Scientist: The target is a nucleoside deoxyribosyltransferase from a viral metagenome, and the binder is a 118-residue nanobody.

Target sequence: MLKVYVAGKISADTPAEMFANIRRGIALTVDIIRLGHAPYPTFTNFLWSLHEEIPNETFYSMDLAWLASADVMVVVPEGHDQSFGVHELEVPLCEELGIPVCMGIEDFKDWLHKYELLHEKKS

Starting nanobody: QVQLQESGGGLVQAGGSLRLSCAASGTISKFYDMGWYRQAPGKERELVAGILPSGRTGYADSVKSRFTISRDNAKNTVYLQMNSLKPEDTAVYYCAAIYEYGPGLNYWGQGTQVTVSS

The predicted pose of the binder on its target:
Amino acid sequence: MLKVYVAGKISADTPAEMFANIRRGIALTVDIIRLGHAPYPTFTNFLWSLHEEIPNETFYSMDLAWLASADVMVVVPEGHDQSFGVHELEVPLCEELGIPVCMGIEDFKDWLHKYELLHEKKS
Amino acid sequence: QVQLQESGGGLVQAGGSLRLSCAASGTISKFYDMGWYRQAPGKERELVAGILPSGRTGYADSVKSRFTISRDNAKNTVYLQMNSLKPEDTAVYYCAAIYEYGPGLNYWGQGTQVTVSS
């Protein structure tokens, strides 16, 4: 069972767009669960902020600690180009630690197939 | 309410420099990231540079080593120093305040035009 870090954009100009971003993150997380792996979705950080305001940097630090232990990062494609966290924090850490990065569920499935061929029949 | 006002745009020859400023009128929560985005005609808005409250910065690959983002907390102002400008840098530049993991919505300035002629 792989540890899969799920990244993507939450912030938006409207509440409807923000909820749509969160729904995309949830859908990707469920797809990973159905493939039999263990996701860490950063989208749950929204829930903690409903209790009290928490600085973005605190969430970045918390999430990067989990990312450092992940086997792979999967990014929600929509809006990713606009995400500071994804491109300036998470991707650089992945490059430093040799953690693969996949863009969306189809890229993850392709990567997973290759990974399984290289590591098949692990007892 | 927070309002963001950009300044410093204009017309410049390729290879030239410009410095953009973003002044905030009001209190920006320390929970927001500050950044510069740009949008060329017919293209999607893209992140150019970001700066965290701690001062940590990040840059799009297309502008790395040429652009520098900085902030002056006492003046509640964020700057974008743009050097070695290219025609492909031509766009409307927007200042933004982003609350990534909370119910707060993004704040945007009105934009300032940067035009780089060959």
């Amino acid at each position: 069972m792989l540890k899969v870090y799920v990244a993507g954009k939450i912030s938006a100009d409207t509440p409807a767009e923000m909820f749509a971003n969160i729904r995309r993150g949830i859908a990707l997380t469920v797809d990973i669960i159905r493939l039999g792996h263990a996701p860490y979705p950063t989208f749950t950080n929204f829930l903690w902020s409903l209790h009290e305001e928490i600085p973005n940097e605190t969430f970045y630090s918390m999430d990067l600690a989990w990312l450092a232990s992940a086997d792979v990062m999967v990014v929600v494609p929509e809006g990713h180009d606009q995400s500071f966290g994804v491109h300036e924090l998470e991707v650089p850490l992945c490059e430093e630690l040799g953690i693969p990065v996949c863009m969306g569920i189809e890229d993850f499935k392709d990567w997973l197939h290759k990974y399984e061929l290289l590591h098949e029949k692990k007892s | 309410q927070v309002q963001l006002q950009e300044s410093g745009g204009g017309l410049v020859q390729a290879g030239g420099s410009l410095r953009l400023s973003c002044a905030a009128s009001g209190t920006i929560s320390k929970f927001y990231d500050m950044g510069w985005y740009r949008q060329a005609p017919g293209k999607e808005r893209e992140l150019v540079a970001g700066i965290l409250p701690s001062g940590r910065t990040g840059y799009a690959d297309s502008v790395k080593s040429r652009f520098t983002i900085s902030r002056d907390n006492a003046k509640n102002t964020v700057y974008l120093q743009m050097n070695s400008l290219k025609p492909e840098d031509t766009a409307v530049y927007y200042c933004a305040a982003i609350y990534e993991y909370g119910p707060g919505l993004n704040y945007w300035g009105q934009g300032t035009q940067v035009t780089v002629s060959s």

Where do they meet?

Colleague: At a mostly helical site that includes target Asn56, Glu57, Tyr60 and Phe84, along with the loops at Ile10 to Thr14 and Glu52 to Pro55. Numbering is sequential along each chain and follows no antibody scheme. All structures and outcomes here are computed predictions, unverified by measurement.

Scientist: True or false: L105I, in CDR3, would outperform the starting design.

Colleague: False, the two are predicted to tie, so leucine stays. Binder Leu105 rests against target Asp13, Thr14 and Pro15, whereas isoleucine finds no lasting contact. Binder Asn106 also lets go of target Ala12. New hydrogen bonds elsewhere, including binder Tyr99 to target Ser49, may compensate.

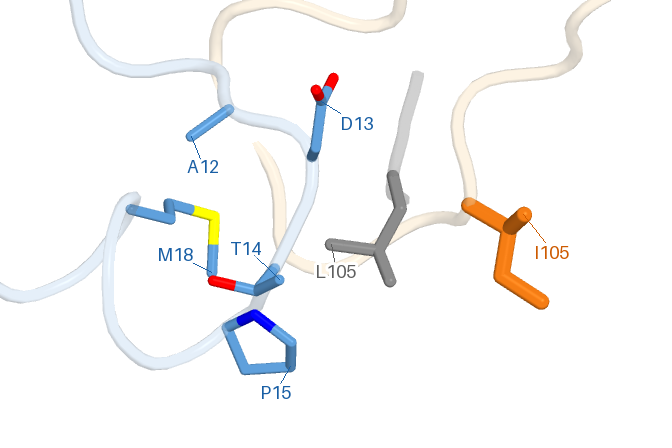
L105I near target Asp13, Thr14 and Pro15, with the old side chain gray, the new one orange and target residues blue. Dashes in these pictures mark polar contacts in a single prediction; only those that persist from model to model count as bonds in the text.

Scientist: Would you expect D33M, G50F and L105M, one in each CDR, to destabilise the complex?

Colleague: Yes, likely severely, and they are dropped. Binder Asp33 hydrogen-bonds to target Asn56 and Tyr60, a role methionine is poorly suited to. A ring replacing binder Gly50 might also crowd target Phe84. The variant has no reliable placement, so neither explanation is certain.

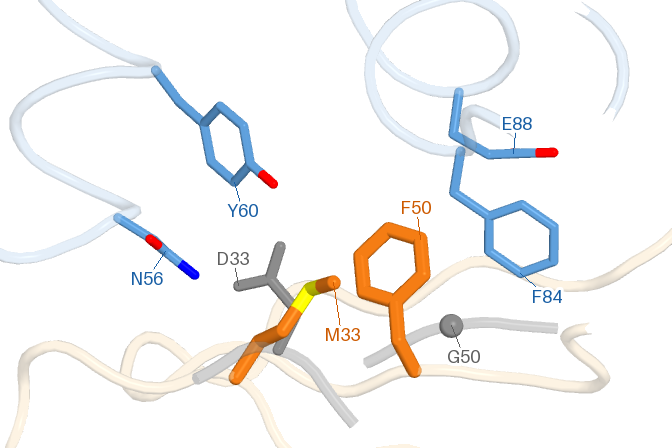
D33M and G50F with target Asn56, Tyr60, Phe84 and Glu88.

Scientist: What's the binding verdict on P53N, in CDR2?

Colleague: Indifferent: no real change is predicted, and proline stays. Binder Pro53 only grazes target Glu57, while Asn53 hydrogen-bonds to it through the backbone. That gain may be offset as binder Tyr37 loses its bond to target Gln82 and binder Leu105 loses some packing.

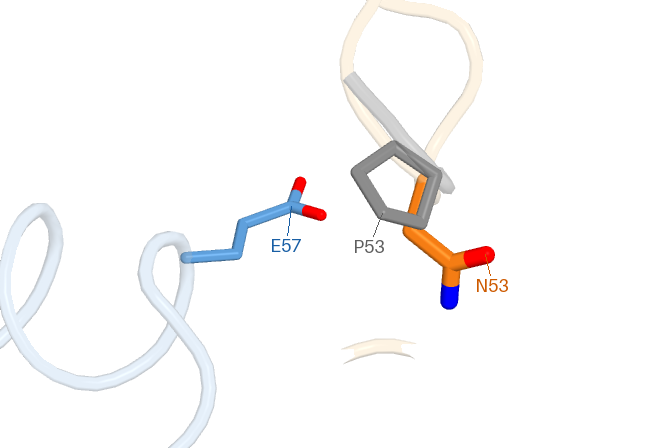
P53N beside target Glu57.

Scientist: Say we put I98L and G102R into CDR3. Gain, loss, or no real change?

Colleague: A predicted loss, so neither is kept. Binder position 98 retains its backbone hydrogen bond to target Asn56. Binder Gly102 lightly brushes target Met18, Phe46 and Ser49, and arginine adds a bond to that serine's backbone, while binder Leu105 leaves target Asp13. These contacts don't clearly explain the decline.

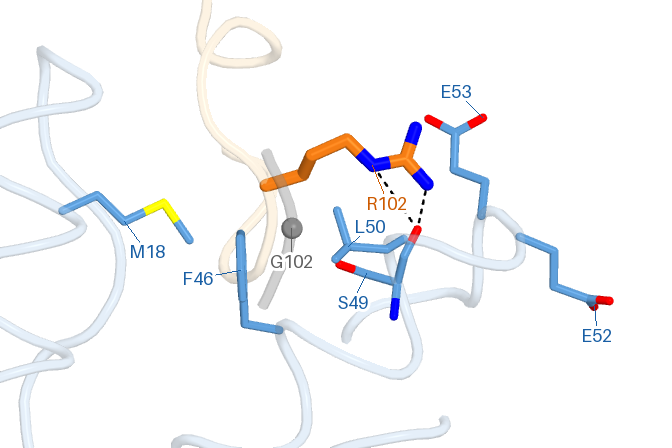
G102R near target Met18, Phe46 and Ser49.

Scientist: True or false: combining I98L, Y101T and G102N in CDR3 would beat the best design so far.

Colleague: False, it is predicted to underperform and is set aside. Binder Tyr101 lies against target Ile10, Asn45, Phe59 and Tyr60, and threonine may fit that surface poorly. But the new contacts are uncertain, and positions 98 and 102 also change in the previous losing variant.

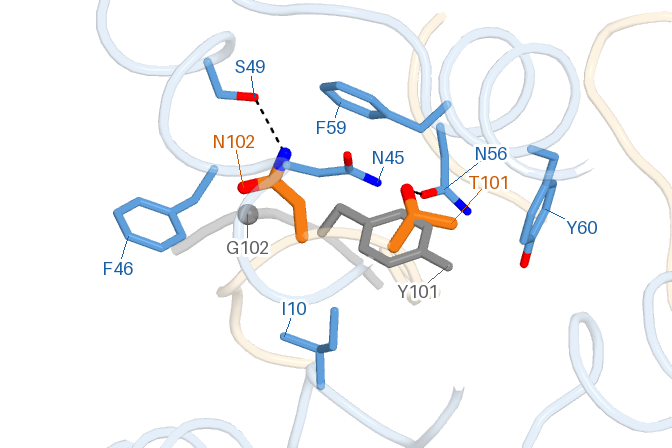
Y101T and G102N with target Ile10, Asn45, Phe59 and Tyr60.

Scientist: Would L52W in CDR2, with Y99M and P103F in CDR3, destabilise the complex?

Colleague: Yes, likely by a wide margin, so none carries forward. Binder Leu52 nestles among target Glu57, Tyr60 and Phe84, where tryptophan may be too large. Replacing binder Pro103, which meets target Phe46, could also loosen CDR3, while binder Tyr99 has only glancing contacts here. No dependable arrangement emerges to separate these effects.

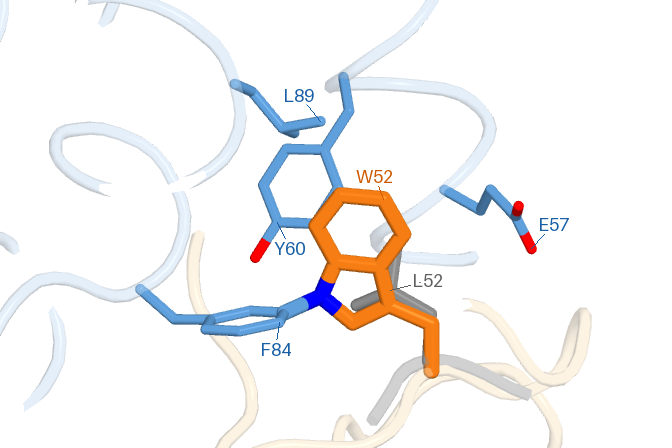
L52W among target Glu57, Tyr60, Phe84 and Leu89.

Scientist: What's the verdict on D33M in CDR1 paired with P103R in CDR3?

Colleague: Unfavorable: predicted binding is far weaker, the binder's placement is unclear, and the pair is discarded. Both variants containing D33M fare badly, which suggests the aspartate's bonds to target Asn56 and Tyr60 matter. Neither isolates it, though, and here arginine also brings charge toward the hydrophobic target Phe46.

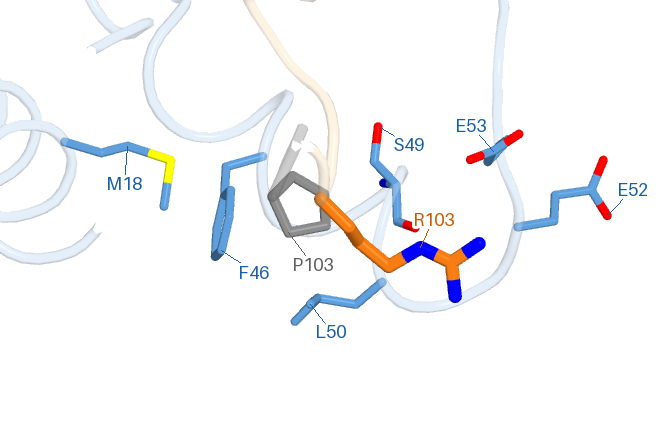
P103R near target Met18, Phe46 and Glu53.

Scientist: Suppose CDR2 takes L52S and P53R. Gain, loss, or no real change?

Colleague: A large predicted loss, leaving the starting design in place. Small, polar serine probably cannot replace leucine's packing on target Tyr60 and Phe84, and arginine removes proline's backbone constraint near target Glu57. Without a trustworthy structure, either mutation could be responsible.

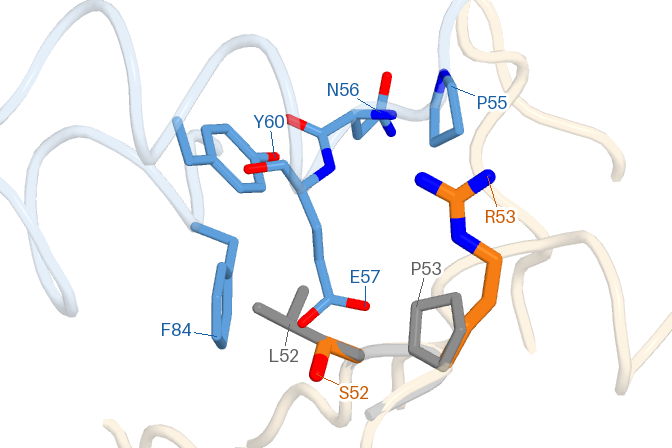
L52S and P53R laid onto the earlier design's pose, near target Glu57, Tyr60 and Phe84.

Scientist: True or false: F31I in CDR1 with Y101N in CDR3 would outperform the best design so far.

Colleague: True, it is predicted to bind better, and both mutations carry forward. Binder Ile31 keeps phenylalanine's packing on target Glu53 and Pro55, though not Ile54. Binder Asn101 gives up target Ile10 and Asn45 but still meets Phe59 and Tyr60, and its amide hydrogen-bonds to target Asn56. Binder Tyr99 also engages target Ser11, Ser49 and Asn56. The gain could come from either mutation.

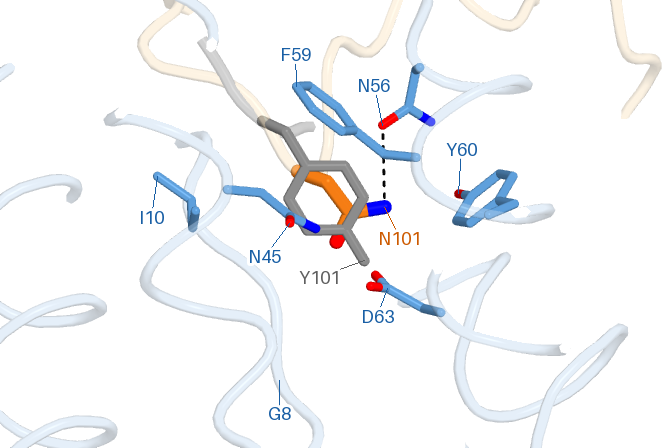
Y101N with target Ile10, Asn56, Phe59 and Tyr60.

Scientist: Would you expect Y99L, in CDR3, to destabilise this complex?

Colleague: Yes, it is likely much less stable, so tyrosine stays. Binder Tyr99 hydrogen-bonds to target Ser11, Ser49 and the Ile54 backbone, and leans on target Asn56 and Phe59. Leucine retains only the Asn56 packing, and binder Asn101 loses contacts too. As this is a lone mutation, it suggests that tyrosine's ring and hydroxyl suit this partly polar surface.

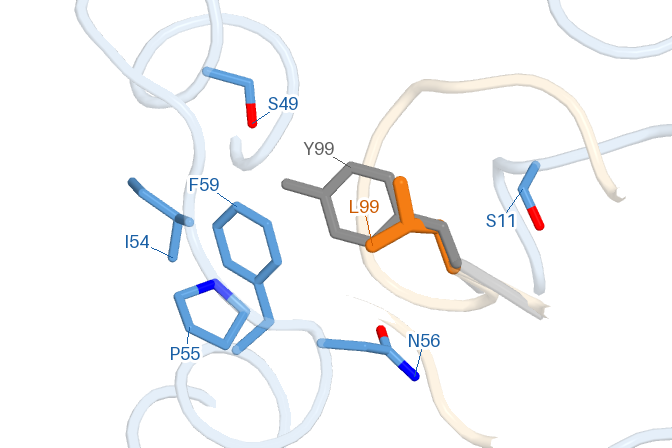
Y99L with target Ser49, Ile54, Asn56 and Phe59.

Scientist: What's the binding verdict on T57A in CDR2 plus L105Y in CDR3?

Colleague: Unfavorable: far weaker binding is expected, and both are dropped. Binder Thr57 just skims target Phe84, while binder Leu105 sits against target Thr14 and Pro15. Tyrosine might be too bulky there, but the variant cannot be placed well enough to tell.

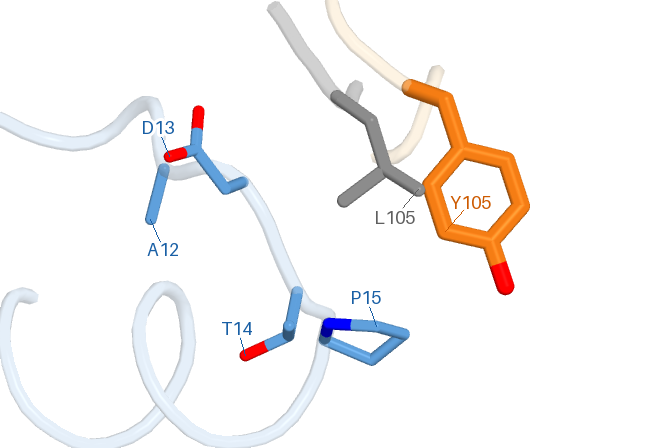
L105Y beside target Ala12, Asp13, Thr14 and Pro15.

Scientist: Say we introduce I31R, R56K and G102T, one per CDR. Gain, loss, or no real change?

Colleague: A large computed loss, so none is kept. Arginine may disturb binder Ile31's fit against target Glu53 and Pro55, and lysine may not reproduce binder Arg56's packing on target Leu89. Binder Gly102 has only faint contacts beforehand. With the new geometry unresolved, no single mutation takes the blame.

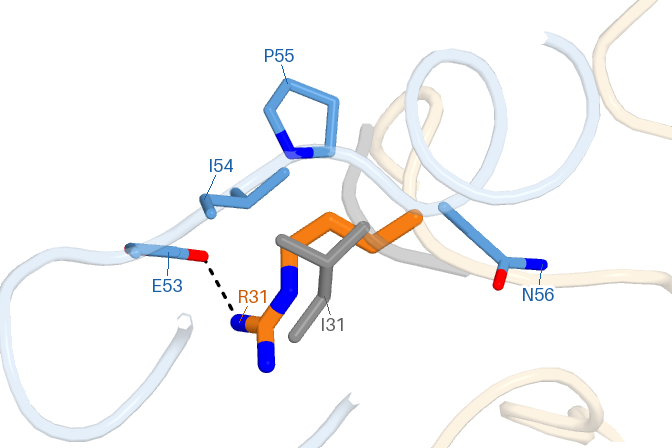
I31R near target Glu53, Ile54, Pro55 and Asn56.

Scientist: True or false: K30N in CDR1, with N101Y and G102T in CDR3, would beat the best design so far.

Colleague: True, predicted binding improves, and all three are kept. The restored binder Tyr101 covers target Ile10, Asn45, Asn56 and Phe59, and binder Thr102 offers target Ser49 a hydrogen bond through a side chain glycine lacks. Binder position 30 remains marginal near target Pro55, while framework Arg45 gains a salt bridge to target Asp13. Credit cannot be divided, but G102T now appears in both a loss and a gain, so its companions evidently matter.

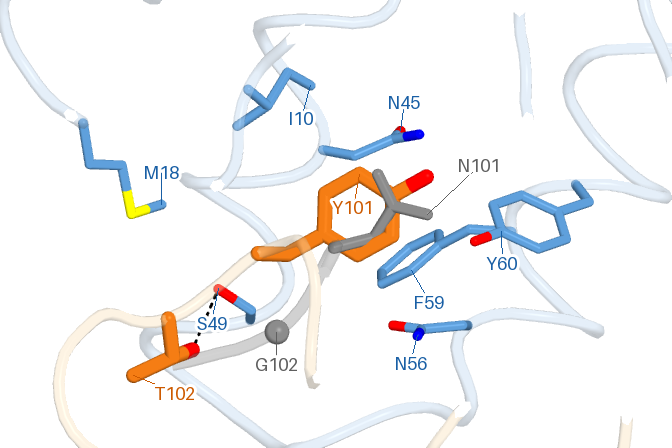
N101Y and G102T near target Ile10, Ser49 and Phe59, with the old binder laid onto the new pose.

Scientist: Would G104L, in CDR3, destabilise the complex?

Colleague: No, the complex is likely stabilised, making this the best design so far. Binder Gly104 has no persistent contact, whereas leucine reaches target Pro15, whose ring suits a hydrophobic partner. Binder Tyr101 adds packing on target Phe46 and Ser49, and binder Lys64 pairs with target Glu88. Together these apparently outweigh binder Glu100's lost hydrogen bonds to target Ile10 and Ser11.

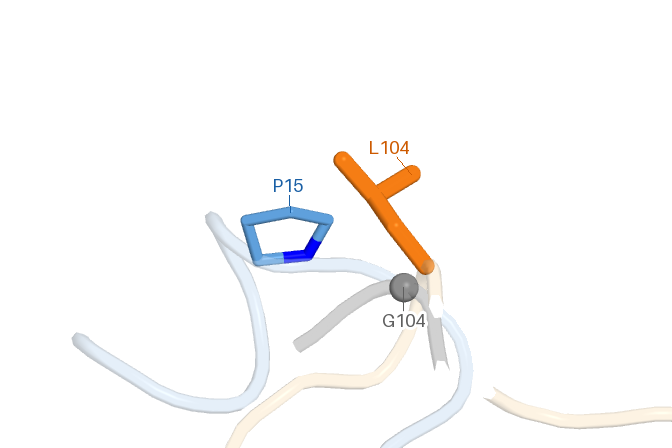
G104L beside target Pro15.

Scientist: What's the verdict on G58A in CDR2 with E100R and L104K in CDR3?

Colleague: Unfavorable: modelled binding is far weaker, and none is retained. Binder Ala58 packs more firmly than glycine on target Phe84 and Glu88, and binder Lys104 trades target Pro15 for a salt bridge with Glu53. However, binder Arg100 lacks glutamate's hydrogen bond to target Tyr60, and framework links to target Gln82, His87 and Glu88 disappear. The new contacts seem too little compensation.

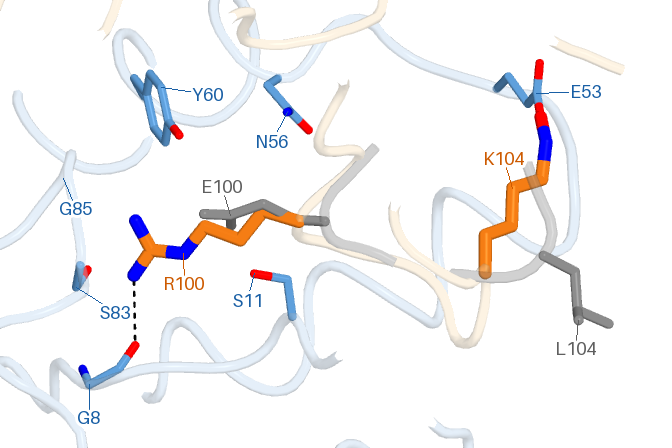
E100R and L104K with target Ser11, Glu53, Asn56 and Tyr60.

Scientist: Say we make N30R in CDR1 and L105G in CDR3. Gain, loss, or no real change?

Colleague: A large predicted loss, so both are rejected. Binder position 30 hardly reaches target Pro55 either way. Binder Leu105 now rests on target Glu53, and glycine loses that contact and may slacken the loop. The salt bridge from binder Lys64 to target Glu88 also goes. L105G is the likelier cause, though it isn't isolated.

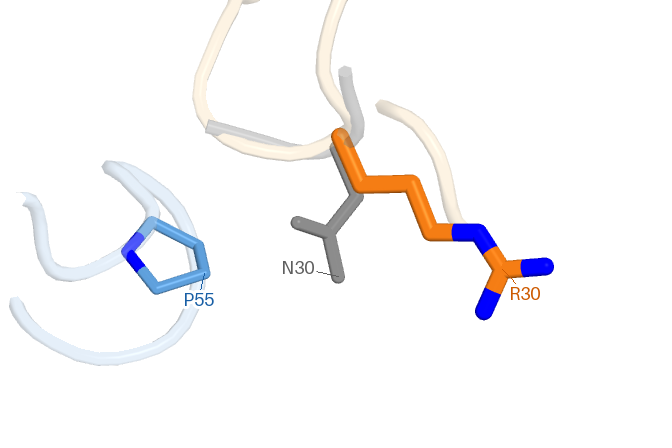
N30R beside target Pro55.

Scientist: Which design comes out best overall?

Colleague: The one carrying K30N, F31I, G102T and G104L, with position 101 back to tyrosine. It is predicted to bind far better than the start, with a confidently modelled interface.

Final nanobody: QVQLQESGGGLVQAGGSLRLSCAASGTISNIYDMGWYRQAPGKERELVAGILPSGRTGYADSVKSRFTISRDNAKNTVYLQMNSLKPEDTAVYYCAAIYEYTPLLNYWGQGTQVTVSS

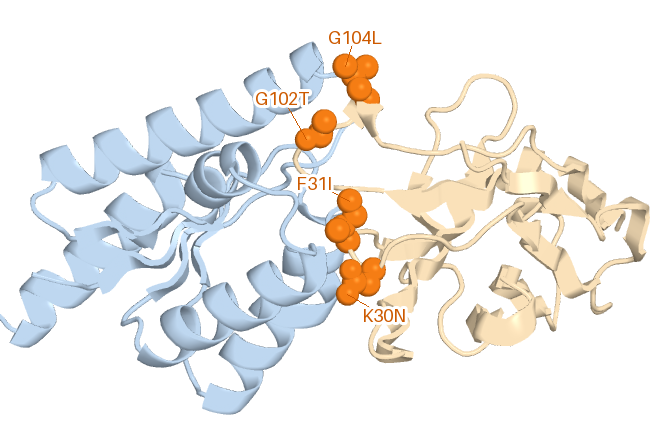
The whole final complex, with the target pale blue, the binder pale orange and side chains that differ from the start as orange spheres.

Scientist: So what does this target want from a binder?

Colleague: The predictions favor hydrogen bonding around target Asn56 and Tyr60, supplied by binder Asp33, Glu100 and nearby backbone groups, with close packing alongside. The clearest single-mutation evidence supports tyrosine at binder position 99 and a hydrophobic leucine at 104, facing target Pro15. The favored combination also has binder Ile31 against target Pro55, an aromatic Tyr101 and a small polar Thr102, although asparagine at 101 appears in an improved variant too. Further out, binder Leu52 fits against target Tyr60 and Phe84, and the positive binder residues Arg45 and Lys64 meet target Asp13 and Glu88.

The predictions disfavor trading binder Tyr99 for leucine. More tentatively, because these mutations come in groups, they argue against methionine at binder position 33, much larger or smaller residues at 52, positive charges at 100 and 104, replacing Pro103, and glycine or tyrosine at 105.